Scientist: The starting design is an antibody Fv against cyanobacterial Ferredoxin-3.

Target: MATLTGLTFGGQVWTPQFVEAVNQDKCIGCGRCFKACGRNVLILQALNENGEFVEDEEGEEIERKVMSIIHPEYCIGCQACARACPKNCYTHSPLEHN

Starting design: VH: QVQLVQSGAEVKKPGSSVKVSCKASGGFIEEYLISWVRQAPGQGLEWMGWIAPFYGETNYAQKFQGRVIITADESSNTAYMELNSLKSEDTAVYYCAKGFLDPFSDDPSSTRSPLKIWGQGTMVTVSS VL: DIVLTQTPLSLPVSLGDQASISCRSSQSVVDSDGDNQLHWYLQKPGQSPKLLIYKASNRRSGVPDRFSGSGSGTDFTLKISRVEAEDLGVYFCSQTDYDNRVTFGAGTKLELK

How does it sit?

Colleague: These structures and outcomes all come from prediction, with no binding measured. H: and L: mark the heavy and light chains, each numbered sequentially; unprefixed residues are the target's. CDR-H3 lays H:F100 along I62 to K65, H:P103 against C30, and H:F104 across C30, G31, F34, K35 and L44. H:F28, H:E31 and H:F54 gather around I28. Salt bridges include H:E30 to K87, H:D102 to K65, and H:K98 and H:K116 to E63. The light chain meets E49 and E61.

Scientist: H:P103 touches only C30. What does H:P103L do?

Colleague: Predicted affinity rises, making this the current lead. Leucine keeps C30 and also reaches I28, though H:F104 lets go of C30. The longer side chain probably covers more of this nonpolar patch.

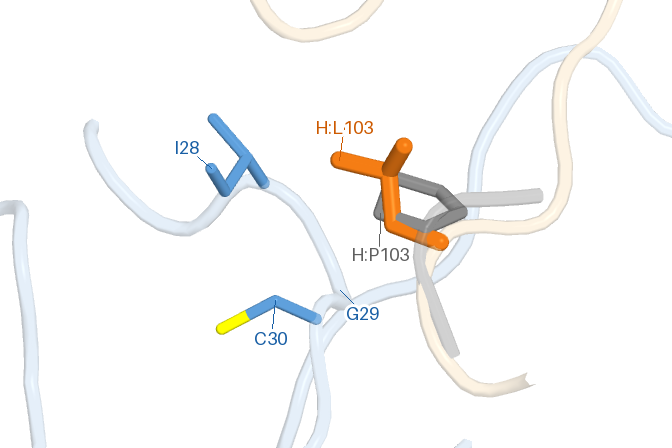
H:P103L beside I28, G29 and C30, with the old side chain gray, the new one orange and target residues blue. The close-ups each come from a single predicted structure, whose polar contacts are dashed; the text follows the consensus of the predictions, so the two can differ.

Scientist: And L:D35N, where the CDR-L1 aspartate has no lasting target contact?

Colleague: It scores level with the current lead, which stays. Asparagine makes no contact either, so removing this charge seems to matter little.

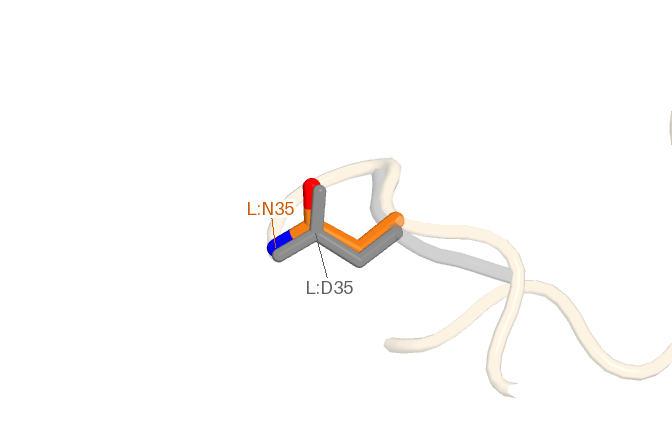
L:D35N, with no target residue near enough to draw.

Scientist: Suppose L:D35N comes with H:F54Y, L:Y54R and L:N58Y. H:F54 touches I28, C30 and R32, framework residue L:Y54 touches E61, and L:N58 is free of the target.

Colleague: That design is superior by the score, and all four carry forward. H:Y54 keeps I28 and C30 and hydrogen-bonds to R32. L:R54 retains E61 and bonds to the backbone of G59 and E60, while L:Y58 rests on G59. L:R60 and L:S61 gain E61, though H:F28 loses contacts. Arginine plausibly suits this acidic loop, but no single mutation can take the credit.

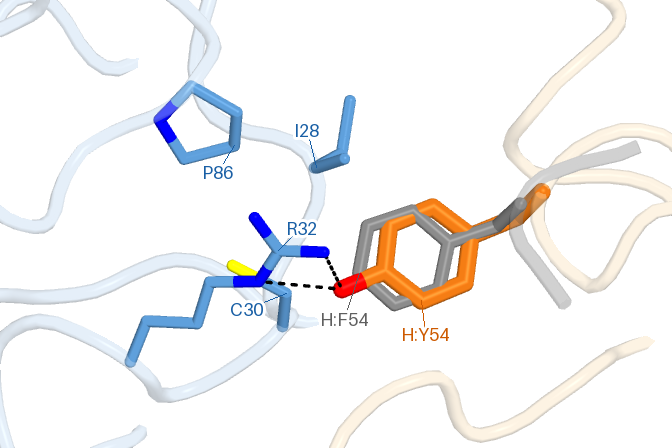
H:F54Y with I28, C30, R32 and P86.

Scientist: L:R59 only grazes E61. How does L:R59I fare?

Colleague: Predicted affinity is essentially unchanged, so arginine stays. Isoleucine grazes E61 too, suggesting a peripheral position.

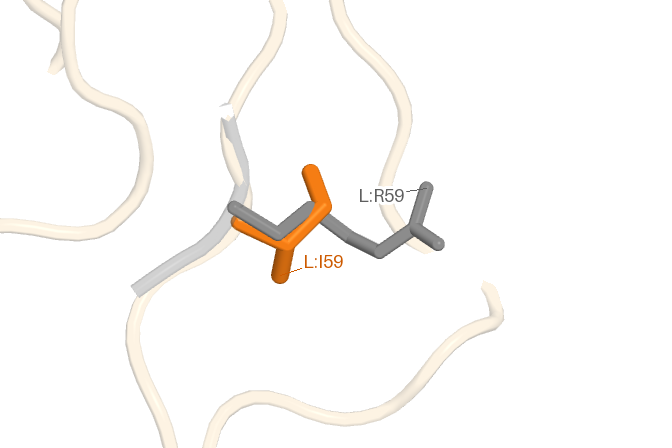
L:R59I, with no target residue within drawing range.

Scientist: What about H:F100M with L:Y58P? The phenylalanine spans I62, E63, R64 and K65, and the tyrosine lies on G59.

Colleague: Predicted affinity falls. Methionine keeps only I62 and K65, proline just brushes E58, and H:D102 loses its salt bridge to K65. Either ring may be supplying a broad surface that its replacement lacks.

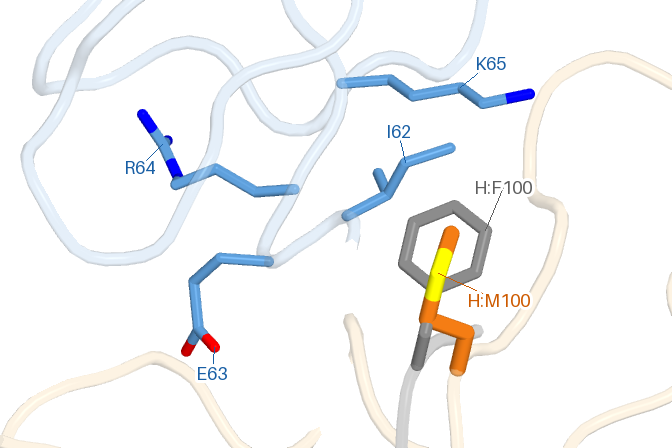
H:F100M against I62, E63, R64 and K65.

Scientist: Take H:F100L, H:D102A, H:F104K and H:K116R together. H:F100 covers I62 to K65, H:D102 pairs with K65, H:F104 lies on G31, F34, K35 and L44, and H:K116 pairs with E61 and E63.

Colleague: This scores far below the current lead. The prediction finds no reliable placement, so new contacts can't be read. Removing two rings and a salt bridge while putting lysine near K35 may be too much at once.

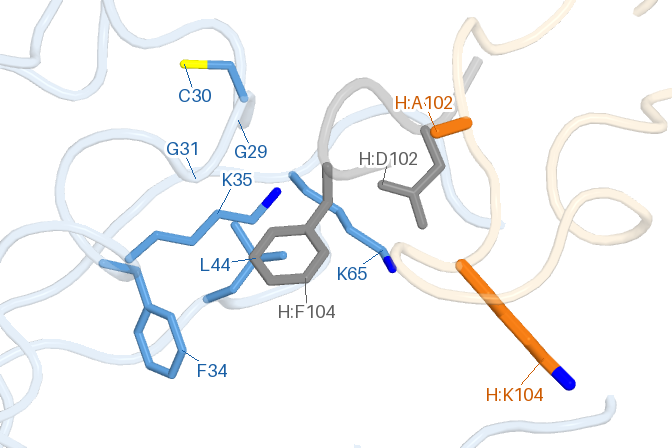
H:F104K and H:D102A laid onto the earlier design's pose, near G29, C30, G31, F34, K35, L44 and K65.

Scientist: And H:E30W, H:L103V and H:F104A? H:E30 pairs with K87, H:L103 covers I28 and C30, and H:F104 occupies the patch around F34.

Colleague: Predicted affinity falls sharply. Tryptophan finds no stable partner, and alanine reaches only C30. Valine retains both of leucine's contacts, so I suspect the lost salt bridge, the vacated patch, or both.

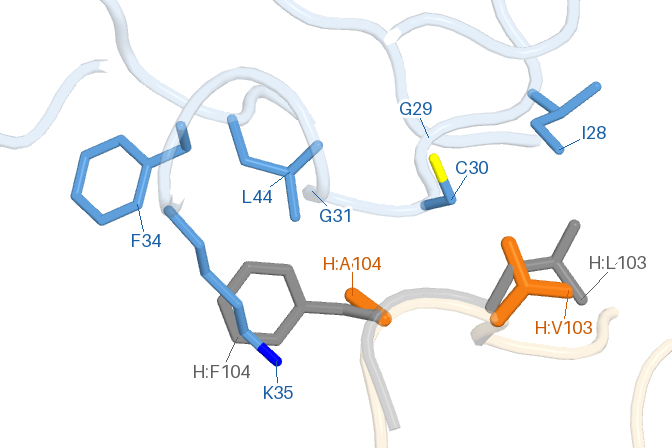
H:F104A and H:L103V with I28, G29, C30, G31, F34, K35 and L44.

Scientist: How about H:F104T, H:K116H and L:R54A? These replace the ring by F34, the lysine bridging E61 and E63, and the arginine bonded to the G59 and E60 backbone.

Colleague: The design scores about even, and the current lead stands. Threonine only skims the patch, histidine hydrogen-bonds to E61 and E63, and alanine keeps just E61. H:F28 and H:E30 gain I28, which might compensate, but the contacts don't really explain the tie. Evidently H:F104 can be replaced in some combinations.

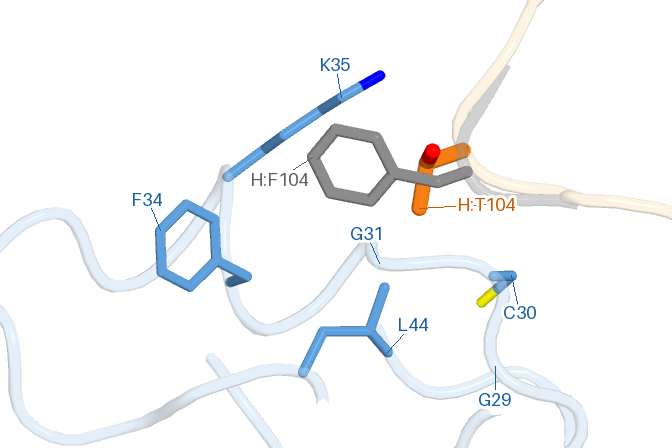
H:F104T beside G29, C30, G31, F34, K35 and L44.

Scientist: What of H:S105K, H:K116S and L:N100L? Of the old residues, only H:K116 engages the target, through E61 and E63.

Colleague: Predicted affinity rises, and this becomes the current lead. Serine hardly reaches E61, and the other two make no lasting contact. L:R60 now forms a salt bridge with E61, and L:R54 settles against E60. The light chain may fit the acidic loop better, though the cause is unclear. The H:K116 salt bridges are dispensable here.

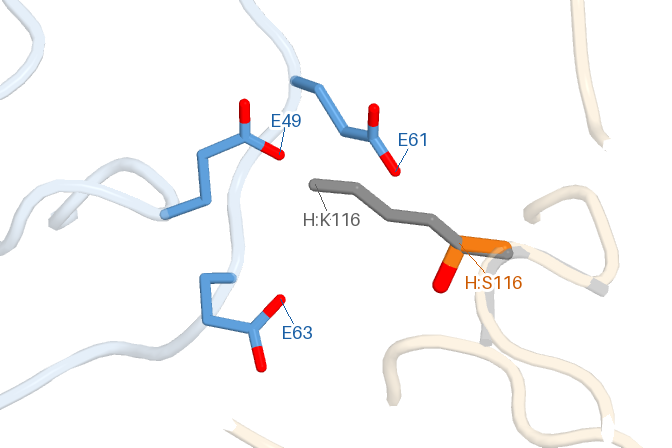
H:K116S near E49, E61 and E63.

Scientist: Consider H:Y54R with H:F100Y. H:Y54 covers I28 and C30 and bonds to R32, while H:F100 spans I62 to K65.

Colleague: That is far inferior by the score. The new arginine sits close to R32, where like charges probably repel, and tyrosine at H:100 loses K65. Either could contribute.

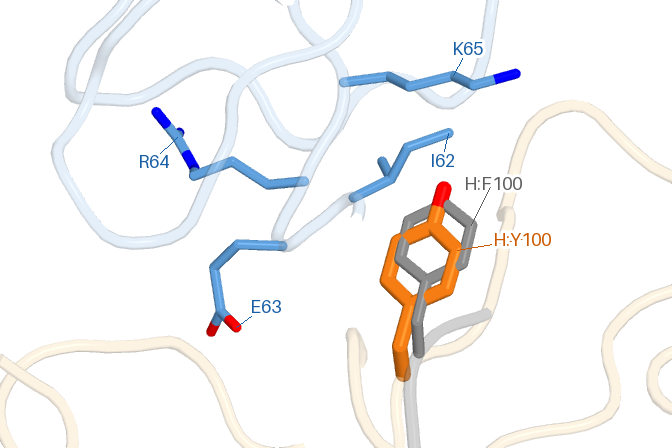
H:F100Y alongside I62, E63, R64 and K65.

Scientist: And H:Y32F, H:L33A, L:R54Y and L:Y58N? The heavy pair has no lasting contact. L:R54 bonds to the backbone from E58 to E60, and L:Y58 lies on E58 and G59.

Colleague: It scores below the current lead. The heavy positions stay out of contact. L:Y54 touches E60 and E61 but bonds only to the E61 backbone, and asparagine scarcely meets G59. A looser hold on the acidic loop is a plausible cause.

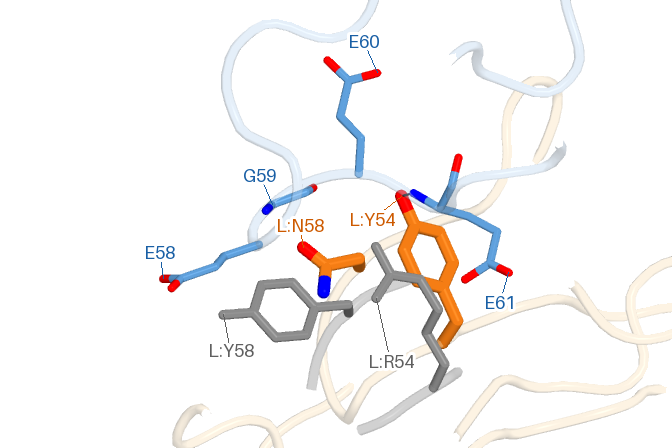
L:R54Y and L:Y58N beside E58, G59, E60 and E61.

Scientist: What happens with H:Y54H, H:F104H, L:R60L and L:S61N? The two rings cover the I28 and F34 patches, L:R60 pairs with E61, and L:S61 bonds to E49.

Colleague: Predicted affinity falls. H:H54 only brushes I28, C30 and R32, and H:H104 keeps just L44. Both new light residues meet E61, but without a salt bridge. The smaller, more polar rings may cover their patches less well.

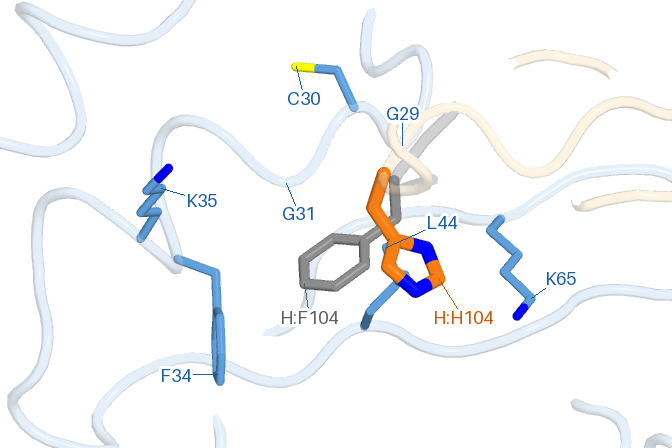
H:F104H among G29, C30, G31, F34, K35, L44 and K65.

Scientist: Then H:F100V, H:F104L and L:R60K? The phenylalanines cover I62 to K65 and the F34 patch, and the arginine pairs with E61.

Colleague: This lands far below the current lead by the score. Valine touches only E63, leucine only G31 and L44, and lysine pairs with E49 instead. Hydrophobicity alone seems insufficient when both side chains shrink.

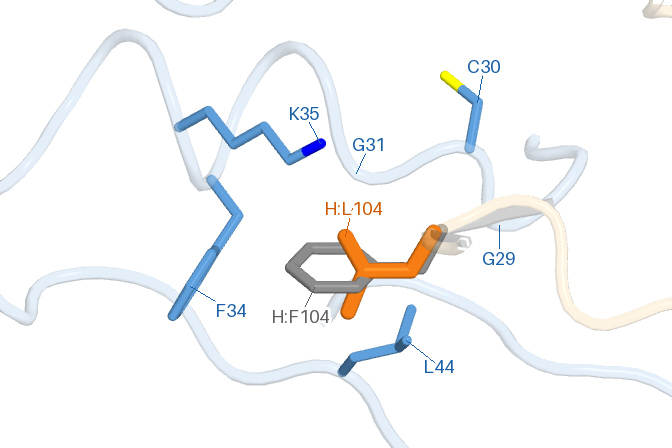
H:F104L with G29, C30, G31, F34, K35 and L44.

Scientist: Suppose L:R54Y and L:Y58N accompany H:Y32S and H:L103P. The old light residues hold E58 to E61, H:Y32 has no steady partner, and H:L103 covers I28 and C30.

Colleague: Predicted affinity drops steeply. Proline loses I28, L:Y54 retains only E61, and neither asparagine nor serine engages the target. This undoes earlier gains in two regions, and the losses probably add up.

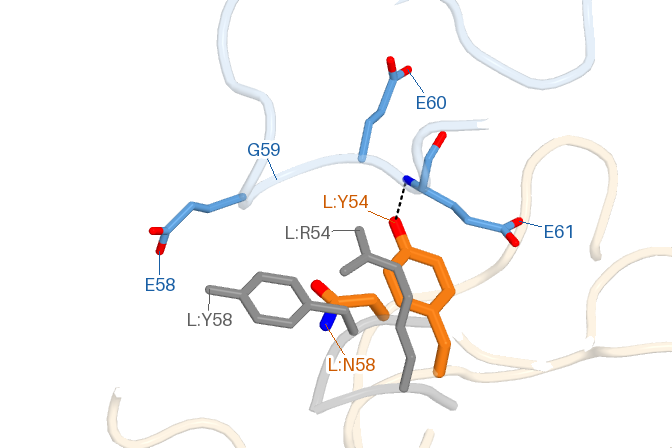
L:R54Y and L:Y58N near the loop of E58, G59, E60 and E61.

Scientist: And H:L103P with H:F104N? Leucine covers I28 and C30, while phenylalanine covers G31, F34, K35 and L44 and shares a backbone hydrogen bond with G29.

Colleague: It is much inferior by the score. Proline touches only C30, and asparagine only C30 and L44. H:E30 and H:E31 gain contacts, apparently too little to offset the reduced nonpolar coverage.

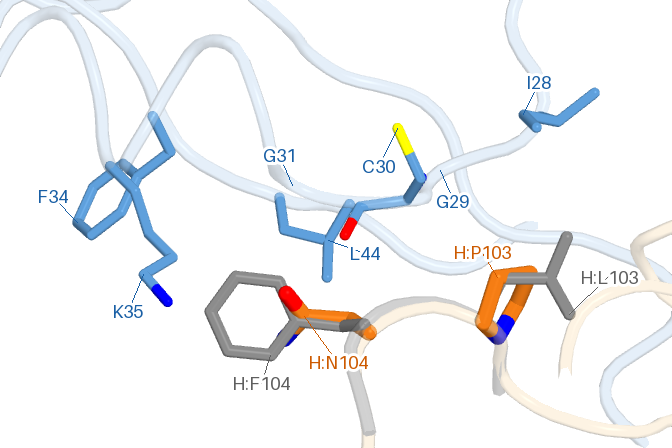
H:F104N and H:L103P with I28, G29, C30, G31, F34, K35 and L44.

Scientist: What about H:S109H with L:R54Y and L:Y58N? The serine makes no lasting contact, while the light pair holds E58 to E61.

Colleague: The design scores below the current lead. Histidine stays clear of the target, L:Y54 again trades arginine's backbone bonds for one to E61, and asparagine just skims G59. All three designs sharing these light mutations fare worse, which implicates the pair without separating its members.

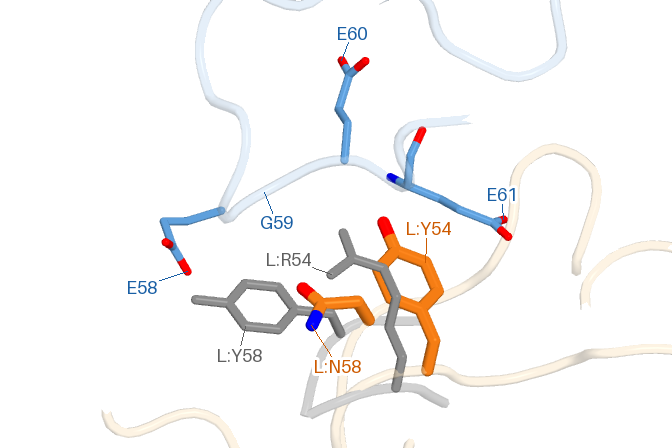
L:R54Y and L:Y58N facing E58, G59, E60 and E61.

Scientist: How do H:E31I and H:G99A fare? The glutamate lies against I28, and the glycine has no target contact.

Colleague: Predicted affinity rises, and both are kept. Isoleucine stays on I28, and H:Y32 gains a hydrogen bond to E63. Alanine makes no contact. A nonpolar neighbor probably suits I28, and alanine may stiffen CDR-H3, but their shares can't be separated.

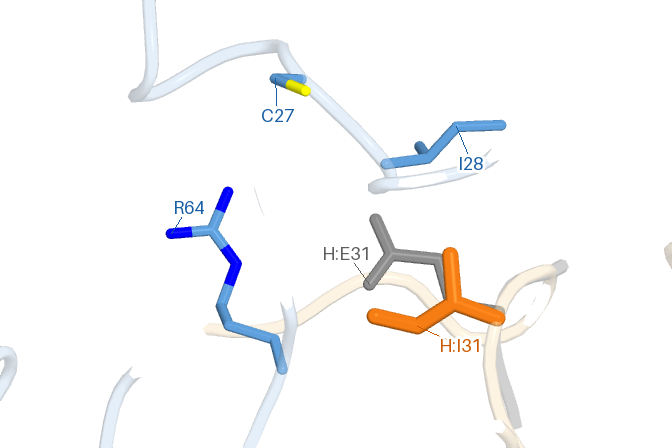
H:E31I near C27, I28 and R64.

Scientist: Which design is best overall?

Colleague: That one, which scores far above the start and has a confidently predicted interface. It carries H:E31I, H:F54Y, H:G99A, H:P103L, H:S105K, H:K116S, L:D35N, L:Y54R, L:N58Y and L:N100L.

Final design: VH: QVQLVQSGAEVKKPGSSVKVSCKASGGFIEIYLISWVRQAPGQGLEWMGWIAPYYGETNYAQKFQGRVIITADESSNTAYMELNSLKSEDTAVYYCAKAFLDLFKDDPSSTRSPLSIWGQGTMVTVSS VL: DIVLTQTPLSLPVSLGDQASISCRSSQSVVDSDGNNQLHWYLQKPGQSPKLLIRKASYRRSGVPDRFSGSGSGTDFTLKISRVEAEDLGVYFCSQTDYDLRVTFGAGTKLELK

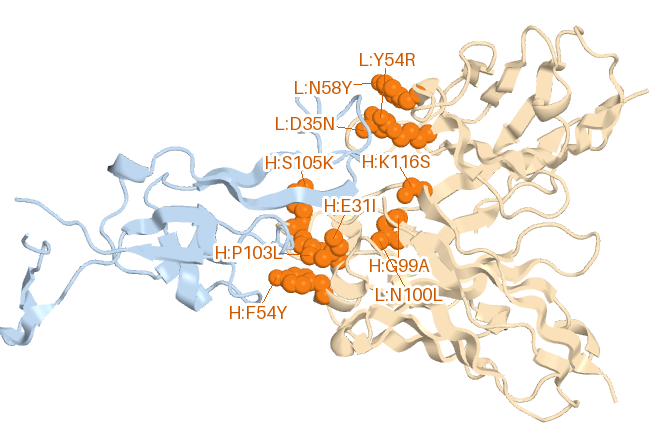
The final complex, with the target pale blue, the binder pale orange and side chains changed from the start as orange spheres.

Scientist: So what does this target want from a binder?

Colleague: The predictions favor nonpolar cover around I28 and C30, from H:L103, H:I31 and H:Y54, whose hydroxyl can also bond to R32. Only the leucine's benefit is shown in isolation. They favor phenylalanine at H:100 along I62 to K65, and generally at H:104 by F34 and L44, although one threonine design holds level. The acidic loop from E58 to E61 suits L:R54, L:Y58 and L:R60, while H:K98, H:D102 and H:E30 supply opposite charges for E63, K65 and K87.

They argue against a positive charge beside R32, proline at H:103, shrinking both CDR-H3 phenylalanines, and returning L:54 and L:58 together to tyrosine and asparagine. Much of that rests on combined mutations, and whether any design really binds remains unknown.